Q: The target is a DUF4160 domain-containing protein from Neisseriales: MLELIDARPDGRREIMVHAEHNKVPVHFHIAADAVDDFLGIESTGVENAVAGLKRHWERFVPRVEGFVARHGGHDFLLTSEMLNP

The starting antibody Fv, numbered sequentially along each chain, is: VH: EVQLVQSGAEVKKPGASVKVSCKASGYNFTDYKMHWVRQAPGQGLEWIGGIRPDSGTTKYRQKFQGRVTMTADTSTSTVYMELSSLRSEDTAVYYCARLWPPEDVTYNLSGLGVWGQGTLVTVSS VL: DVQVTQSPSSLSASVGDRVTITCRSSQSYQNSPGENIVSWYLHKPGKAPQLLIYEASTRVSGVPDRFSGSGSGTDFTLTISSLQPEDFATYYCMQYRGGINTFGQGTKVEIK

Co-folded model of the target and the binder:
């Protein structure tokens, strides 16, 4: 279970994500373009991508949770190529 | 008023490269991705790729990967598209384009509503 | 690669006719609210393409209400309720997915 705690812009059009994976705190980054491509939008600023990520978090979980598990709780950048093969 | 103004027509030989420019005005240049679309004679529209001007991040259609390079110069609000190893089938009108302003900023996808005038690139022996 | 197929490839029609053009994606995009959204374009020789409809059904400001879009999933439709002389053109749908835009092959609407 991957639960969202917070998401915010973190430079270079990246979104810093604070979440809990099975009640263990995790942090990772997701590219704004990865969010856009997943949702089928073209955000005009990273804040729009953050809003889309927060609003539709439940849709991201099935795809994102596996990457979080594979990284063993270490930070990583989730790119559009990873999220939207 | 939003405008995209492209460089003039080019004539090239097979194997050469071409670099087309697209100068933007009337909006915050770094807020929008710039897209490139072409149409060869007798053919349909074909999306080539796009670039985010602020980060330089690019995405290209697989068919053009390795032959196309897009760059942006934020000091002049200009995007460049360079296509290398030209072939006769690259003869086309090349357009830059930007999204129409979306109504709902949270998850809308607009379409390409702002277009340059087009640049004819002719590749012939 | 996603394929986007328009139907028909061409048609002949008279002023006043109702025209229907379809756009079909080769893949299902059930997991994203925006993956199956198309935009529709009108293109005449010597001019830049003109956006008519985005988000499947939203008309661009200034586009006549005889143009309407509908559909969801993998199937989308552009309808021109009463064809006018200026509507003879080639029409394209475009789908955005995974950072990639894909145009349909086009539908040429010709005067009968």
């Amino acid at each position: 279970m991957l639960e969202l705690i917070d998401a915010r812009p973190d430079g270079r059009r990246e979104i810093m994500v604070h979440a809990e994976h099975n009640k263990v705190p995790v942090h990772f980054h997701i590219a704004a373009d990865a969010v856009d491509d997943f949702l089928g939008i073209e955000s005009t600023g990273v804040e729009n991508a953050v809003a889309g990520l927060k609003r539709h978090w439940e849709r991201f979980v099935p795809r994102v949770e596996g990457f979080v598990a594979r990284h063993g709780g270490h930070d990583f950048l989730l790119t559009s190529e990873m999220l939207n093969p | 008023e939003v405008q995209l103004v492209q460089s003039g027509a080019e004539v090239k030989k097979p194997g050469a490269s071409v670099k087309v420019s697209c100068k933007a005005s009337g909006y915050n240049f770094t807020d929008y991705k710039m897209h490139w679309v072409r149409q060869a004679p007798g053919q349909g529209l074909e999306w080539i790729g796009g670039i985010r001007p602020d980060s330089g991040t690019t995405k290209y259609r697989q068919k053009f990967q390795g032959r196309v390079t897009m760059t942006a110069d934020t000091s002049t609000s200009t995007v460049y598209m360079e296509l290398s190893s030209l072939r006769s089938e690259d003869t086309a009108v090349y357009y830059c384009a930007r999204l129409w302003p979306p109504e709902d900023v949270t998850y809308n996808l607009s379409g390409l509503g702002v277009w340059g005038q087009g640049t004819l690139v002719t590749v012939s022996s | 690669d996603v394929q986007v197929t328009q139907s028909p490839s061409s048609l002949s029609a008279s002023v006043g006719d109702r025209v229907t053009i379809t756009c079909r994606s080769s893949q299902s995009y059930q997991n994203s609210p925006g993956e199956n959204i198309v935009s529709w374009y009108l293109h005449k020789p010597g001019k830049a393409p003109q956006l008519l409809i985005y988000e499947a059904s939203t008309r661009v400001s200034g586009v006549p209400d005889r143009f309407s879009g509908s559909g969801s999933g993998t199937d989308f439709t552009l309808t021109i309720s009463s064809l006018q002389p200026e509507d003879f053109a080639t029409y394209y749908c475009m789908q955005y997915r995974g950072g990639i835009n894909t145009f349909g092959q086009g539908t040429k609407v010709e005067i009968k």

A: Every structure and effect here is computed, not measured, with outcomes drawn from comparing predicted interfaces.

Q: Is binding impaired by VH N108→T?

A: No, it's predicted to be preserved. In CDR-H3, asparagine only grazes target I41 and E42, whereas threonine hydrogen-bonds to the E42 backbone. Packing against target R55 and L39 is lost elsewhere, perhaps offsetting that gain. The starting design remains the parent sequence.

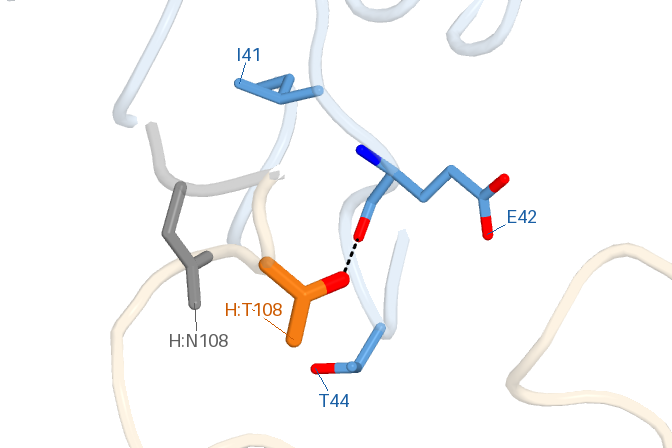
VH N108→T beside target I41, E42 and T44, with the old side chain gray, the new one orange and target residues blue. Only one of the repeated predictions is pictured each time, with dashes for its possible hydrogen bonds; the text follows the consensus of the predictions, so the two can differ.

Q: Should I expect VH L109→S to boost binding?

A: Yes, a boost is predicted, and this becomes the parent sequence. The CDR-H3 leucine rests against target I41, while the small, polar serine just brushes target E42. VL P33 also loses contact with target R59, so the contacts don't explain the gain.

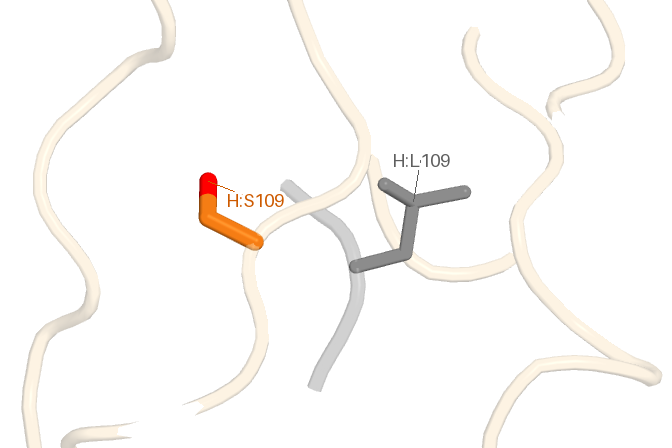
VH L109→S, with the old binder laid onto the new pose.

Q: What does VH D31→Y/VH D54→Q/VL G34→I do to the strength of the complex?

A: It weakens it in the model. VH position 31 trades a backbone hydrogen bond with target G45 for packing on target T44. The glutamine keeps contact with target R13, and the isoleucine scarcely reaches target I41. Removing two acidic side chains may matter, but no change is isolated.

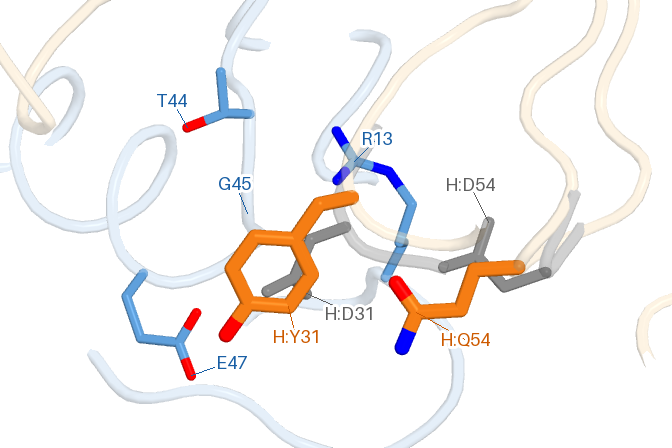
VH D31→Y/VH D54→Q beside target R13, T44, G45 and E47.

Q: Does VH H35→Y/VH D54→T/VH Y107→D tend to improve or spoil binding?

A: It's predicted to spoil it badly, leaving no reliable pose. In the parent sequence, VH H35 hydrogen-bonds to target E42, VH D54 touches target R13, and VH Y107 lies against target I41, S43, N48 and G52. Disturbing any of these could contribute.

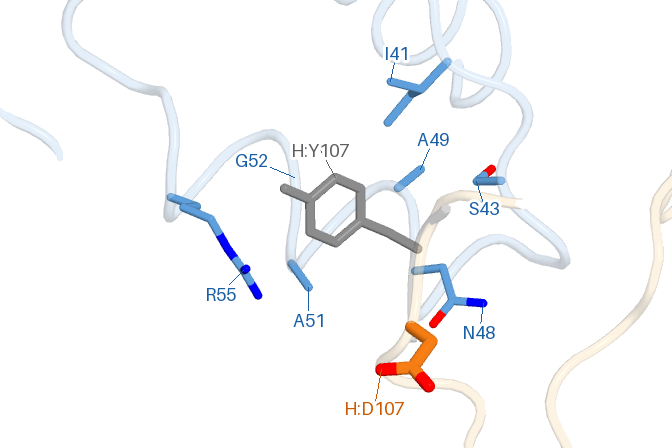
VH Y107→D among target I41, S43, N48, G52 and R55.

Q: Is binding impaired by VH Y107→D alone?

A: No, predicted binding holds, and the parent sequence stays. Aspartate gives up the ring's packing and only skims target R55, while VL P33 regains target R59. The ring seems dispensable, so the previous round's decline probably involves the other changes or their combination.

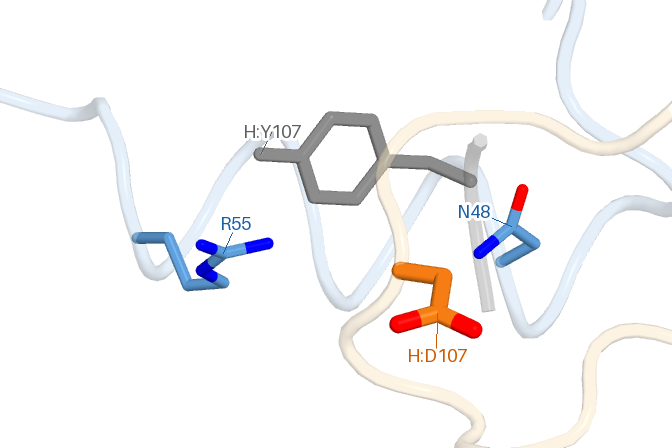
VH Y107→D near target N48 and R55, with the old binder laid onto the new pose.

Q: Should I expect VH K33→H to boost binding?

A: No, expect a decline. This CDR-H1 lysine lies against target E42, and the variant cannot be placed confidently. Histidine is shorter and mostly neutral, so it probably suits that acidic neighbor less well.

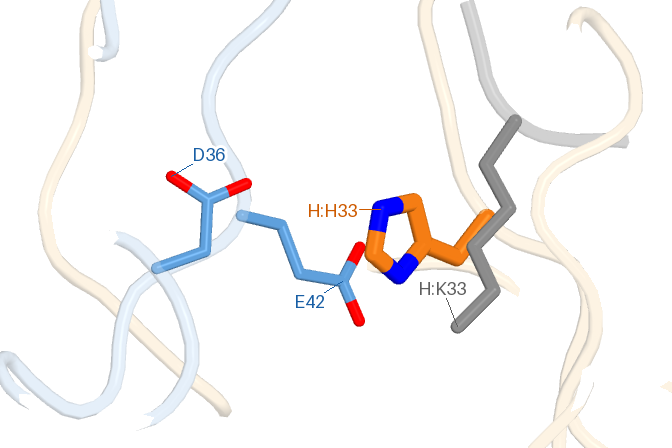
VH K33→H beside target D36 and E42.

Q: What does VH L99→N/VH S110→P/VL P33→G do to the complex?

A: It's predicted to weaken it. Asparagine turns packing on target E42 into a hydrogen bond, proline edges toward target G40 and E42, and the glycine backbone bonds to target R59. However, the pose shifts, and VH loses contacts with target G45 and R13, which may outweigh those additions.

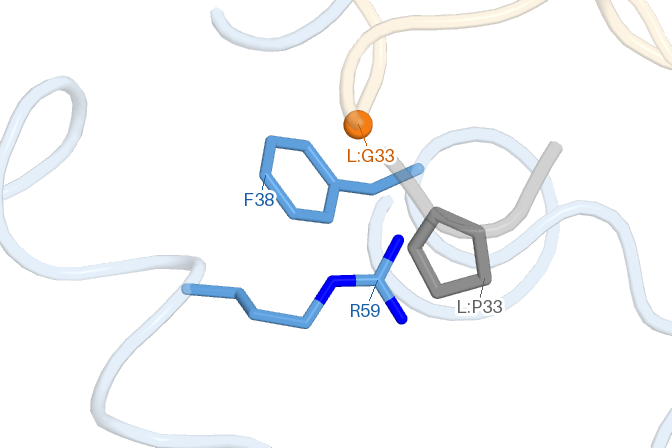
VL P33→G near target F38 and R59, with the old binder laid onto the new pose.

Q: Does VH T57→R improve or spoil binding?

A: It spoils it, by prediction. The CDR-H2 threonine hardly reaches target D33, while arginine forms a salt bridge with it. The pose also shifts, and the contacts leave the decline unexplained. An added charge pair need not improve the whole interface.

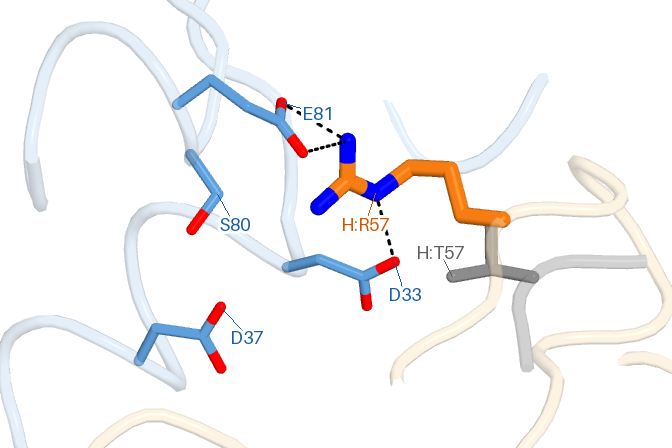
VH T57→R beside target D33, D37, S80 and E81.

Q: Is binding impaired by VH R52→H/VH D54→Y/VH L99→N?

A: Yes, severely in the model, with no dependable pose. In the parent sequence, VH R52 forms salt bridges with D33 and D36 on a target helix, while VH D54 and L99 touch target R13 and E42, respectively. Losing arginine's charge and reach is a plausible cause, though not an isolated one.

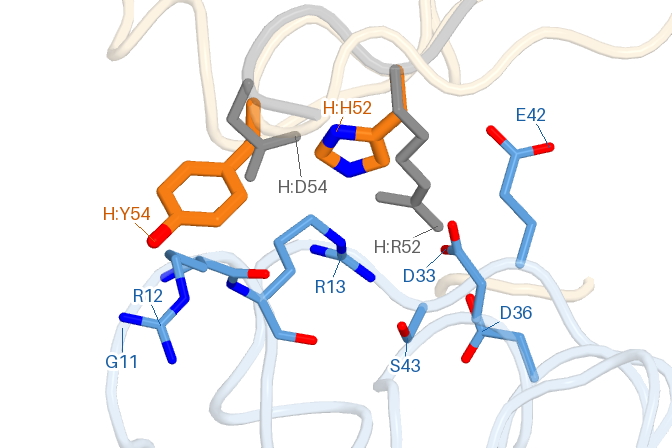
VH R52→H/VH D54→Y laid onto the earlier pose, near target R13, D33, D36 and S43.

Q: Should I expect VH L99→N/VH S109→L/VL N101→M to boost binding?

A: Yes, a large boost is predicted, and this becomes the parent sequence. VH N99 keeps the packing on target E42. The restored VH L109 joins it there and makes a backbone hydrogen bond with target G40. VL M101 grazes target E42, where asparagine had no steady contact.

The pose shifts too: the VH T30 and D31 backbones bond to target T44, and VH R52 no longer sits close to the like charge of target R13. The gain may reflect this overall fit, and no single change can take the credit.

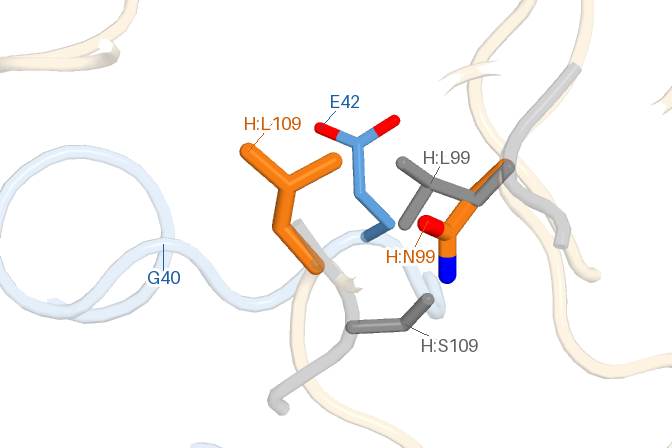
VH S109→L/VH L99→N near target G40 and E42, with the old binder laid onto the new pose.

Q: What does VL P33→Y/VL I37→L/VL M101→I do to the strength of the complex?

A: It greatly weakens the modelled complex. In CDR-L1, proline only skims the target, while tyrosine packs against target I41, R55 and H56 and hydrogen-bonds to the last. The leucine stays peripheral, and the isoleucine has no steady contact. The pose shifts, breaking the bonds to target T44 and returning VH R52 toward target R13, which may explain the cost.

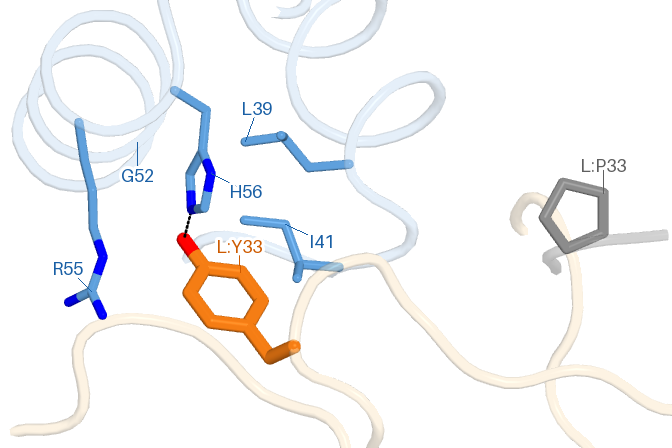
VL P33→Y near target I41, R55 and H56, with the old binder laid onto the new pose.

Q: Does VL G99→D tend to improve or spoil binding?

A: It's expected to spoil it badly, and no trustworthy pose emerges. This CDR-L3 glycine bonds backbone to backbone with target D37. Aspartate may crowd that close approach, strain the loop or repel the acidic helix.

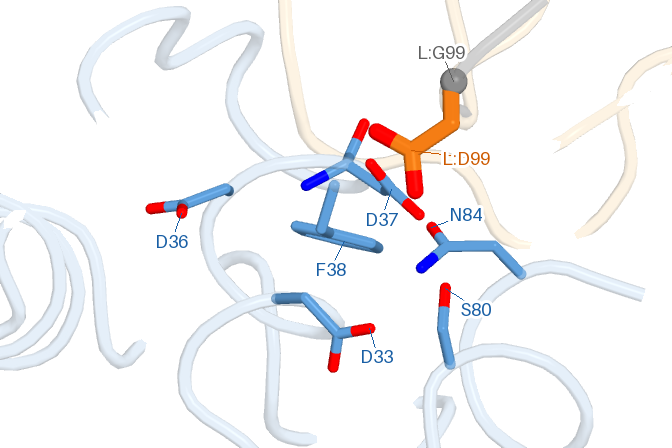
VL G99→D laid onto the earlier pose, near target D33, D36, D37 and N84.

Q: Is binding impaired by VH N108→D/VL Y96→L/VL G98→E?

A: Yes, predicted binding falls sharply. VH position 108 loses its light contacts, while the leucine still meets target G40. Glutamate gains a salt bridge with target R63 and touches target N84, but loses glycine's backbone bond to target D37. That loss may matter most, although the changes come together.

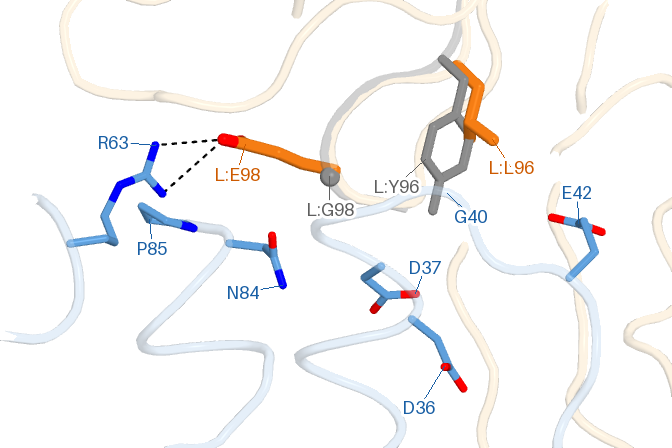
VL Y96→L/VL G98→E beside target D37, G40, R63 and N84.

Q: Should I expect VH K33→L to boost binding?

A: No, expect a steep decline, with no reliable pose. In the current parent sequence, this lysine forms salt bridges with target D37 and E42, which leucine cannot make. Since histidine also fares worse, the position appears to need a long, positively charged side chain.

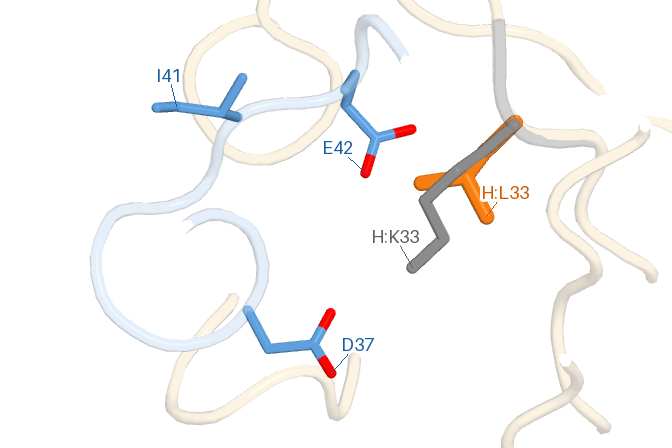
VH K33→L laid onto the earlier pose, near target D37, I41 and E42.

Q: What does VH T30→H/VH R52→H/VL G99→R do to the complex?

A: It's predicted to weaken it greatly. VH H30 keeps the backbone bond to target T44, but VH H52 replaces salt bridges to target D36 and D37 with a hydrogen bond to D37. VL R99 gains a salt bridge with target E81 while losing the backbone bond to target D37, and VH K59 loses its own bridge to that aspartate. Poorer pairing with the acidic helix is a likely reason.

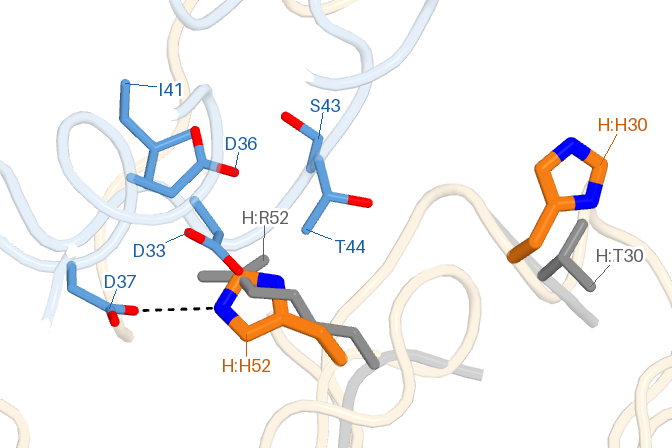
VH R52→H/VH T30→H beside target D33, D36, D37 and T44.

Q: Which design ranks best overall?

A: The one carrying VH L99→N/VL N101→M relative to the start, with VH position 109 back at leucine. Its predicted binding is far better than the start's, and its interface is modelled with moderate confidence. Its sequence is: VH: EVQLVQSGAEVKKPGASVKVSCKASGYNFTDYKMHWVRQAPGQGLEWIGGIRPDSGTTKYRQKFQGRVTMTADTSTSTVYMELSSLRSEDTAVYYCARNWPPEDVTYNLSGLGVWGQGTLVTVSS VL: DVQVTQSPSSLSASVGDRVTITCRSSQSYQNSPGENIVSWYLHKPGKAPQLLIYEASTRVSGVPDRFSGSGSGTDFTLTISSLQPEDFATYYCMQYRGGIMTFGQGTKVEIK

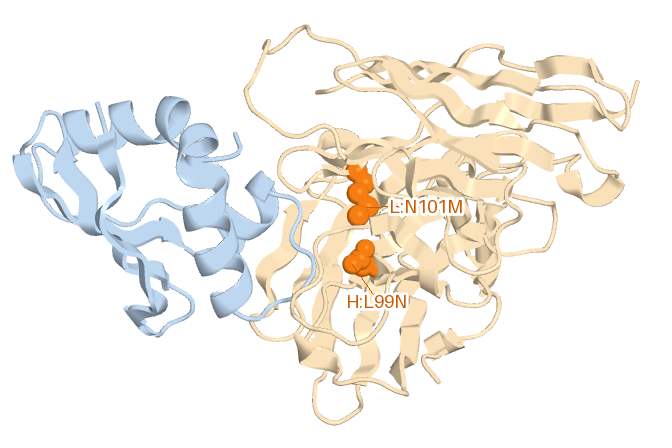
The whole complex, with the target pale blue, the binder pale orange, and VH N99 and VL M101 as orange spheres.

Q: What does this target want from a binder?

A: The predictions favor long, positive side chains facing target D36, D37 and E42, supplied by VH K33, R52 and K59, with the clearest evidence for K33. They favor surrounding target E42 with a hydrogen-bonding histidine at VH 35 and with VH N99, VH L109 and VL M101, a trio supported only as a set. Backbone bonds also appear important: VL G98 and G99 to target D37, VH L109 to target G40, and VH T30 and D31 to target T44.

They disfavor removing those positive charges or putting charged side chains on the CDR-L3 glycines, while the VH Y107 ring seems optional in the earlier pose. Extra salt bridges or aromatic contacts look like poor trades when they come at the cost of the central contacts.